The surface covered here belongs to small ribosomal subunit protein uS7. It is mostly helical, with strands and loops alongside, and a 64-residue minibinder lays two helices across it.

Target: MAKKFTASASKLKEDGKYGSKLVSKFINCLMYDGKKSSAEKVFYGAMDIIASRIKDTQPLEVFETAINNVKPMLEVRSKRVGGASYQVPMQVRPKRQQSLAFRWILNAVRSKKGRPTAQLLAAEFMDAFKQEGAAMTMRENVHRMAEANKAFAHFAW

Starting binder: GDGDRLVIEFLKDLMRIIRRDLRVLERLLEKADEEGREEIEEIMQRQRELMEEFERQIEERREQ

Computed backbone of the complex, before any changes:
């Protein structure tokens, strides 16, 4: 099920609690210095906080919905035409959508101080679940920038 | 909110990109014929409006 893609590649396994590859991938991105057990403690602690505060939705669903809400569909990318660089709106591929969503959530958590990381992570997941918070703001403004550059792509030959 | 500083820095990064784009457009405007000039000016105006929107968001977050 959560098998590696080739015989010679590392296998990504489902996490031990929710049976989710998405959870495993997020924990890997949360990890510092190869300390997976510390990252697991933070993540599962955050999920326990979510369970205590949102009773009508399973914590895994909150997490999956939060990630899905943060994923951007459009972004601008630099394209070189005739010796000049232009910001051209482009669709974001699914793998990059996920990478950006993880990055924005983790950056938001890591930028804050004064509380345990599990509490900060839970708050960010719950905000994103409600389509609020720093990560959602980043998505919204990346989209706003892409929309503003649509006509620019028309003339970026 | 607690993430305001991060969002402000993110918006400033986007604004730096817009400023570079405006400089490119200014050079294109100098070389444009009459027809191209109107189109380039419209694009530049949209970029300025985006800059103003990001400035408003930054100001709102600093007031909190």
């Amino acid at each position: 099920m959560a098998k590696k893609f080739t015989a010679s590649a590392s296998k990504l396994k489902e996490d031990g609690k929710y049976g989710s590859k998405l959870v495993s991938k997020f924990i890997n991105c949360l990890m510092y210095d190869g300390k997976k057990s510390s990252a697991e403690k933070v993540f599962y602690g955050a999920m326990d906080i979510i369970a205590s505060r949102i009773k009508d939705t399973q914590p895994l669903e909150v997490f999956e919905t939060a990630i899905n809400n943060v994923k951007p569909m459009l972004e601008v990318r630099s394209k070189r035409v005739g010796g000049a660089s232009y910001q051209v709106p482009m669709q974001v591929r699914p793998k990059r959508q996920q990478s950006l969503a993880f990055r924005w959530i983790l950056n938001a958590v890591r930028s804050k101080k004064g509380r345990p990381t599990a509490q900060l992570l839970a708050a960010e997941f719950m905000d994103a679940f409600k389509q609020e918070g720093a990560a959602m703001t980043m998505r919204e403004n990346v989209h706003r920038m892409a929309e503003a550059n649509k006509a620019f792509a028309h003339f970026a030959w | 909110g607690d993430g305001d500083r991060l969002v402000i820095e993110f918006l400033k990064d986007l604004m730096r990109i817009i400023r570079r784009d405006l400089r490119v457009l200014e050079r294109l405007l100098e070389k444009a014929d009459e027809e191209g000039r109107e189109e380039i000016e419209e694009i530049m105006q949209r970029q300025r409006e985006l800059m103003e929107e990001f400035e408003r968001q930054i100001e709102e977050r600093r007031e909190q």

Nobody has measured binding for these designs; both structures and outcomes are computed. Each candidate makes replacements in the incumbent, the best design so far, and they carry forward only if the candidate takes its place. Residues numbered up to 64 below are the binder's, and higher numbers are the target's.

## Gly3→Thr/Gly36→Lys

Problem: Does Gly3→Thr/Gly36→Lys gain or lose predicted affinity?

Solution: It gains a great deal of predicted affinity and becomes the incumbent. On the first helix, Thr3 rests against target Lys112, which glycine only grazed. On the second, Lys36 reaches target Phe155, where glycine had no lasting contact. Either replacement, or both, could be responsible.

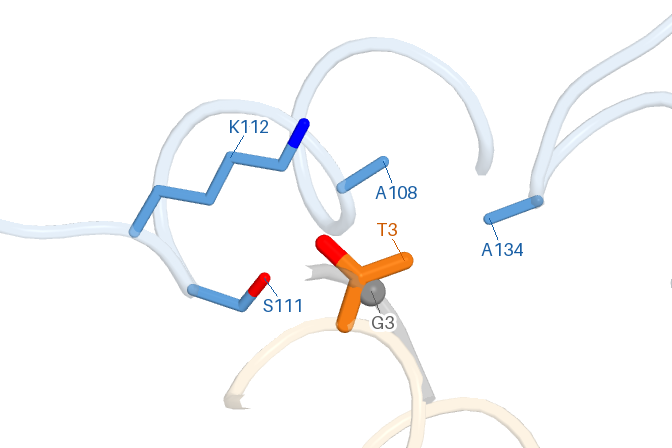
Gly3→Thr near target Ser111 and Lys112, with the old residue gray, the new one orange and target residues blue. The close-ups each come from a single predicted structure, whose polar contacts are dashed; the text follows the consensus of the predictions, so the two can differ.

## Arg46→Tyr

Problem: Would Arg46→Tyr make a stronger or weaker predicted binder?

Solution: Much weaker, by prediction. Arg46, on the second helix, skims target Ala148, while tyrosine settles against Ala151. These contacts do not explain the drop.

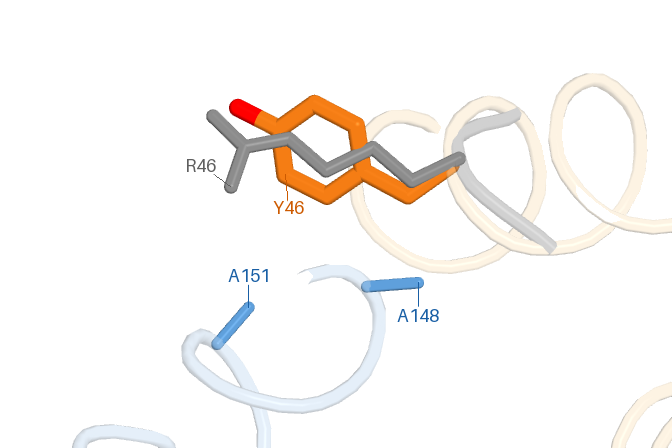
Arg46→Tyr with target Ala148 and Ala151.

## Asp2→Gly/Leu28→Trp

Problem: Does Asp2→Gly/Leu28→Trp damage the interface?

Solution: No, predicted binding benefits, and both replacements stay. Oddly, both first-helix positions lose contact: Gly2 retreats from target Ser111, and Trp28 only brushes Val81 and Ala84, whereas leucine lay against Tyr86 and Trp157. The gain may arise elsewhere, as binder Asp21, Ile43 and Glu53 pick up target Tyr86, Phe155 and Arg144, respectively.

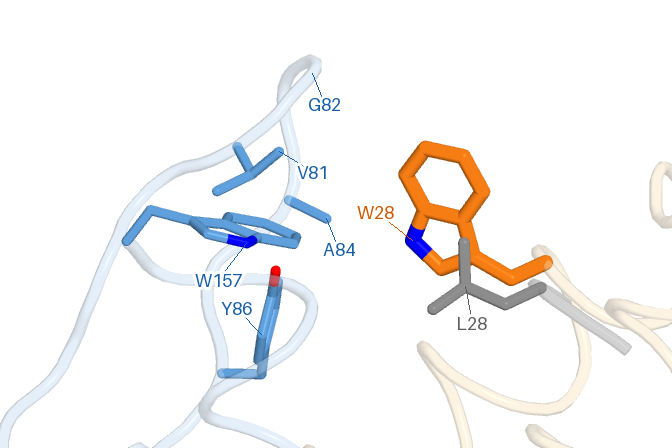
Leu28→Trp with target Val81, Ala84, Tyr86 and Trp157.

## Glu39→Ala/Arg61→Tyr

Problem: What is the expected outcome of Glu39→Ala/Arg61→Tyr?

Solution: Greatly diminished binding is expected. Ala39 still meets target Phe155, and Tyr61 hydrogen-bonds to Thr137, which arginine hardly reached. The newly acquired Asp21 and Glu53 contacts vanish, however, which may outweigh that bond.

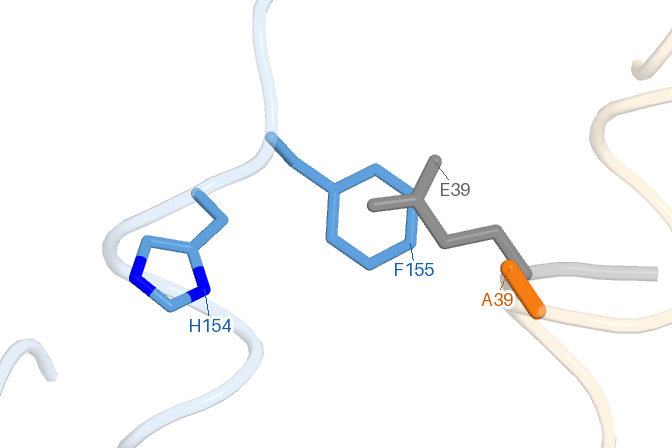
Glu39→Ala with target His154 and Phe155.

## Leu11→Gln/Glu39→Thr

Problem: Does computed affinity rise or fall with Leu11→Gln/Glu39→Thr?

Solution: Computed affinity falls. Gln11 keeps leucine's contact with target Asn141 and adds a hydrogen bond, while Thr39 stays on Phe155. The cost may be indirect: among other shifts, binder Leu14 leaves Met145 and Ile43 leaves Phe155.

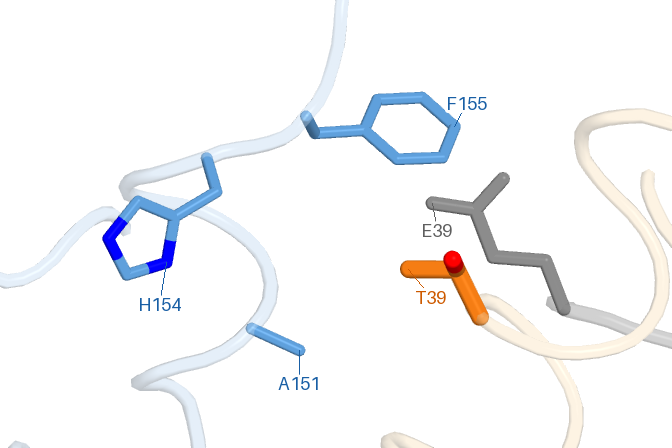
Glu39→Thr with target Ala151, His154 and Phe155.

## Ile43→Leu/Leu50→Ile

Problem: Is Ile43→Leu/Leu50→Ile predicted to be a stronger or weaker candidate?

Solution: Far weaker, the prediction says. Position 43 keeps target Phe152 and Phe155 but loses Ala151, and position 50 keeps Ala148 but loses Arg144 and Met145. Leucine and isoleucine differ only in branching, so shape seems to matter along this second helix.

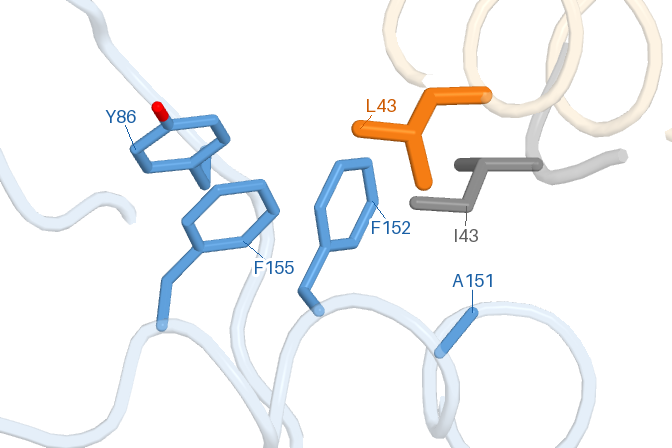
Ile43→Leu with target Tyr86, Ala151, Phe152 and Phe155.

## Lys36→Leu

Problem: Does Lys36→Leu harm the interface?

Solution: Yes, modelled binding suffers badly. Lysine lies against target Phe155, which leucine scarcely reaches, and the Asp21 contact with Tyr86 and Glu53 contact with Arg144 disappear. Lysine's long, flexible chain and positive tip may suit an aromatic ring better than a shorter, branched group does.

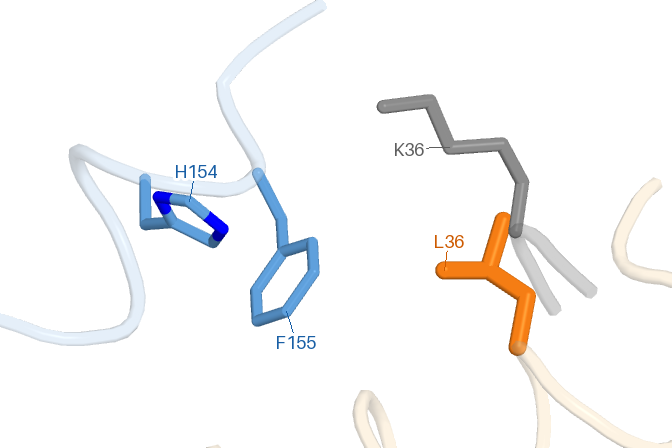
Lys36→Leu with target His154 and Phe155.

## Ile43→Gln

Problem: What should we expect from Ile43→Gln?

Solution: Greatly improved predicted binding, and a new incumbent. Isoleucine offered nonpolar contact with target Ala151, Phe152 and Phe155. Glutamine keeps Phe152 and hydrogen-bonds to Tyr86, Asn149 and the backbone of Ala148, although binder Gln47 gives up its own bond to Asn149. An amide can both donate and accept hydrogen bonds, so it probably satisfies polar groups tucked among these rings.

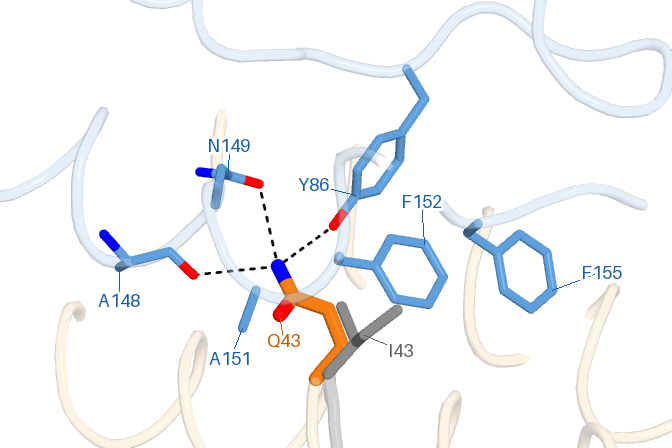
Ile43→Gln with target Tyr86, Ala148, Asn149 and Phe152.

## Lys31→Leu/Lys36→Phe

Problem: Does Lys31→Leu/Lys36→Phe gain or lose modelled affinity?

Solution: Modelled affinity drops sharply. Both lysines touched target Trp157, and Lys36 also touched Phe155. Neither new residue holds a stable contact, so a greasier side chain is no guarantee of engaging an aromatic patch.

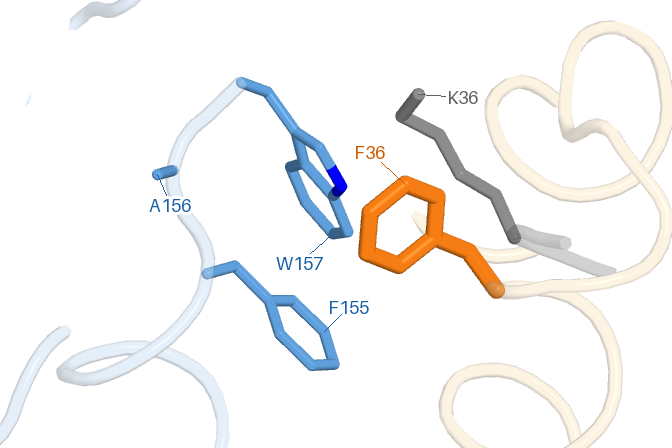
Lys36→Phe with target Phe155, Ala156 and Trp157.

## Leu50→Arg/Glu53→Gln

Problem: Would Leu50→Arg/Glu53→Gln strengthen or weaken predicted binding?

Solution: It weakens predicted binding severely. Arg50 forms a salt bridge with target Glu147, but leucine's contacts with Arg144 and Met145 are gone, and position 53 lets go of Arg144. The whole binder sits differently. Adding positive charge and removing negative charge beside Arg144 may disfavor the earlier arrangement.

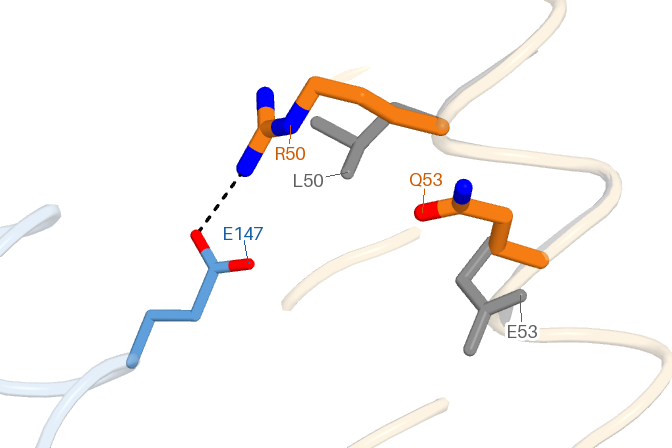
Leu50→Arg/Glu53→Gln with target Glu147, the old binder overlaid on the new placement.

## Lys36→Leu alongside Gln43

Problem: With Gln43 in place, does Lys36→Leu damage the interface?

Solution: Yes, predicted binding again suffers heavily. Leucine retains target Trp157 but misses Phe155, whereas lysine spans both. The same result in two backgrounds suggests that lysine itself matters here.

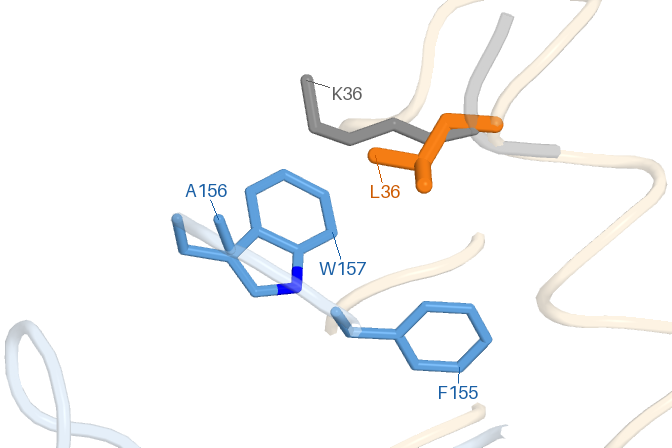
Lys36→Leu with target Phe155, Ala156 and Trp157.

## Leu6→Ser/Ile40→Leu

Problem: What binding outcome is expected for Leu6→Ser/Ile40→Leu?

Solution: Much poorer binding is predicted. Leu6 nestles among target Asn107, Ala108, Ser111 and Met138, which small, polar serine only grazes. Leu40 loses isoleucine's hold on Phe152 and Phe155. Either loss of nonpolar contact could account for the decline.

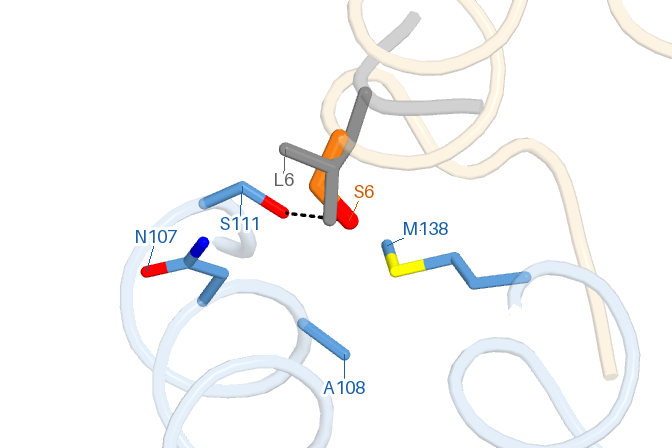
Leu6→Ser with target Asn107, Ala108, Ser111 and Met138.

## Ile17→Met/Arg20→Gln

Problem: Does Ile17→Met/Arg20→Gln raise or lower computed affinity?

Solution: Neither; computed affinity is about the same, so the incumbent stays. Met17 covers target Gln87 and Met145 as isoleucine did, and Gln20 hydrogen-bonds to Gln87 where arginine had no regular partner. Losses elsewhere, including binder Lys36 against Phe155, may offset the gains.

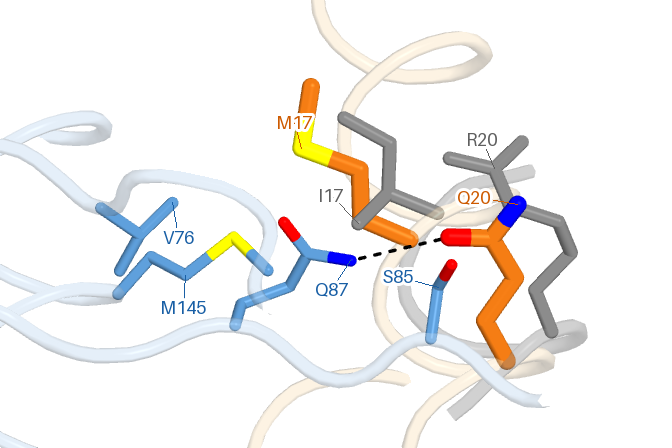
Ile17→Met/Arg20→Gln with target Val76, Ser85, Gln87 and Met145.

## Leu14→Ser/Lys36→Val

Problem: Is Leu14→Ser/Lys36→Val expected to bind more strongly or more weakly?

Solution: Far more weakly, in the prediction. Ser14 keeps target Met145 but loses Asn141, and Val36 holds neither Phe155 nor Trp157. This fits the earlier losses on replacing Lys36, though serine may share the blame.

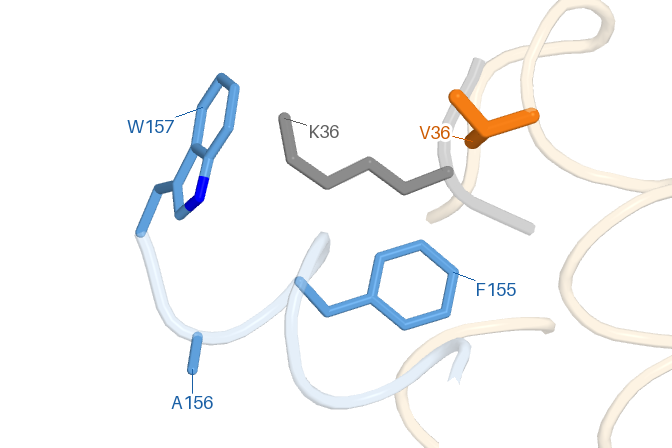
Lys36→Val with target Phe155, Ala156 and Trp157.

## Glu60→Arg

Problem: Does Glu60→Arg hurt the interface?

Solution: No, predicted binding roughly holds, and the incumbent remains. Neither side chain engages the target from this spot late in the second helix, which probably explains why reversing the charge is tolerated.

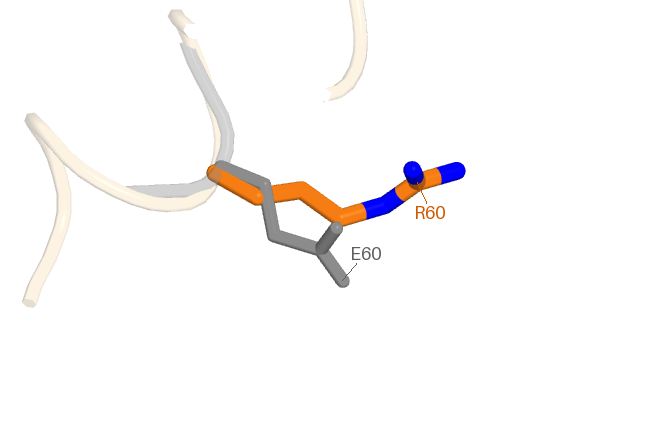
Glu60→Arg, with no target residue near enough to draw.

## Gln57→His

Problem: What is the expected effect of Gln57→His?

Solution: Predicted binding is greatly diminished. Gln57 hydrogen-bonds to target Asn141, and histidine's stiffer ring may be unable to match it. That reading is tentative, because this candidate cannot be placed reliably on the target.

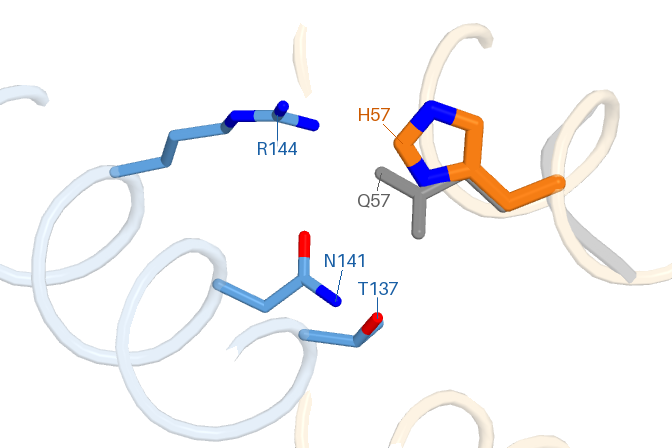
Gln57→His with target Thr137, Asn141 and Arg144.

## The design and its target

The best design overall is the Ile43→Gln candidate, which carries Asp2→Gly/Gly3→Thr/Leu28→Trp/Gly36→Lys/Ile43→Gln. Its interface is confidently modelled, and it is predicted to bind far better than the starting binder.

Final sequence: GGTDRLVIEFLKDLMRIIRRDLRVLERWLEKADEEKREEIEEQMQRQRELMEEFERQIEERREQ

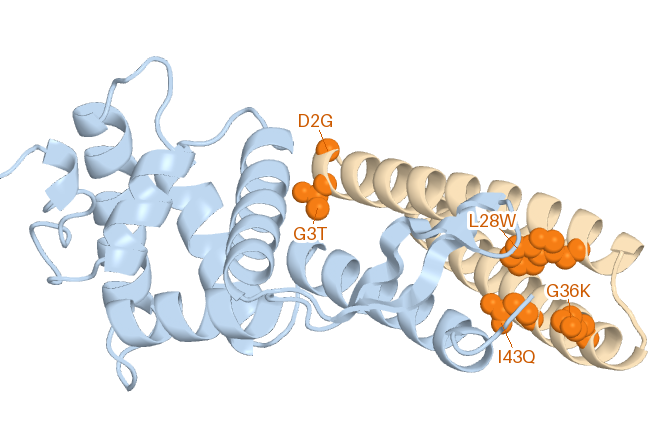
The whole final complex, with the target pale blue, the binder pale orange and side chains that differ from the start as orange spheres.

The predictions favor a nonpolar face against the target's helices: binder Leu6 and Phe10 on Met138, and Leu14 and Leu50 on Met145. They also favor well-placed amides, with Gln43 bonding to target Tyr86, Ala148 and Asn149, and Gln57 to Asn141. At the aromatic patch of target Phe152, Phe155 and Trp157, binder Trp28, Glu39 and Ile40 all make contact in the final model, but the clearest preference is for long, flexible lysine at position 36.

The replacements to avoid, by prediction, are leucine at 36, tyrosine at 46 and histidine at 57. Paired replacements also caution against serine at 6 or 14, shorter side chains at 39, altered branching at 40 or 50, and extra positive charge beside target Arg144. A new hydrogen bond or salt bridge is not enough by itself; the predictions favor polar contacts that leave the surrounding fit largely intact.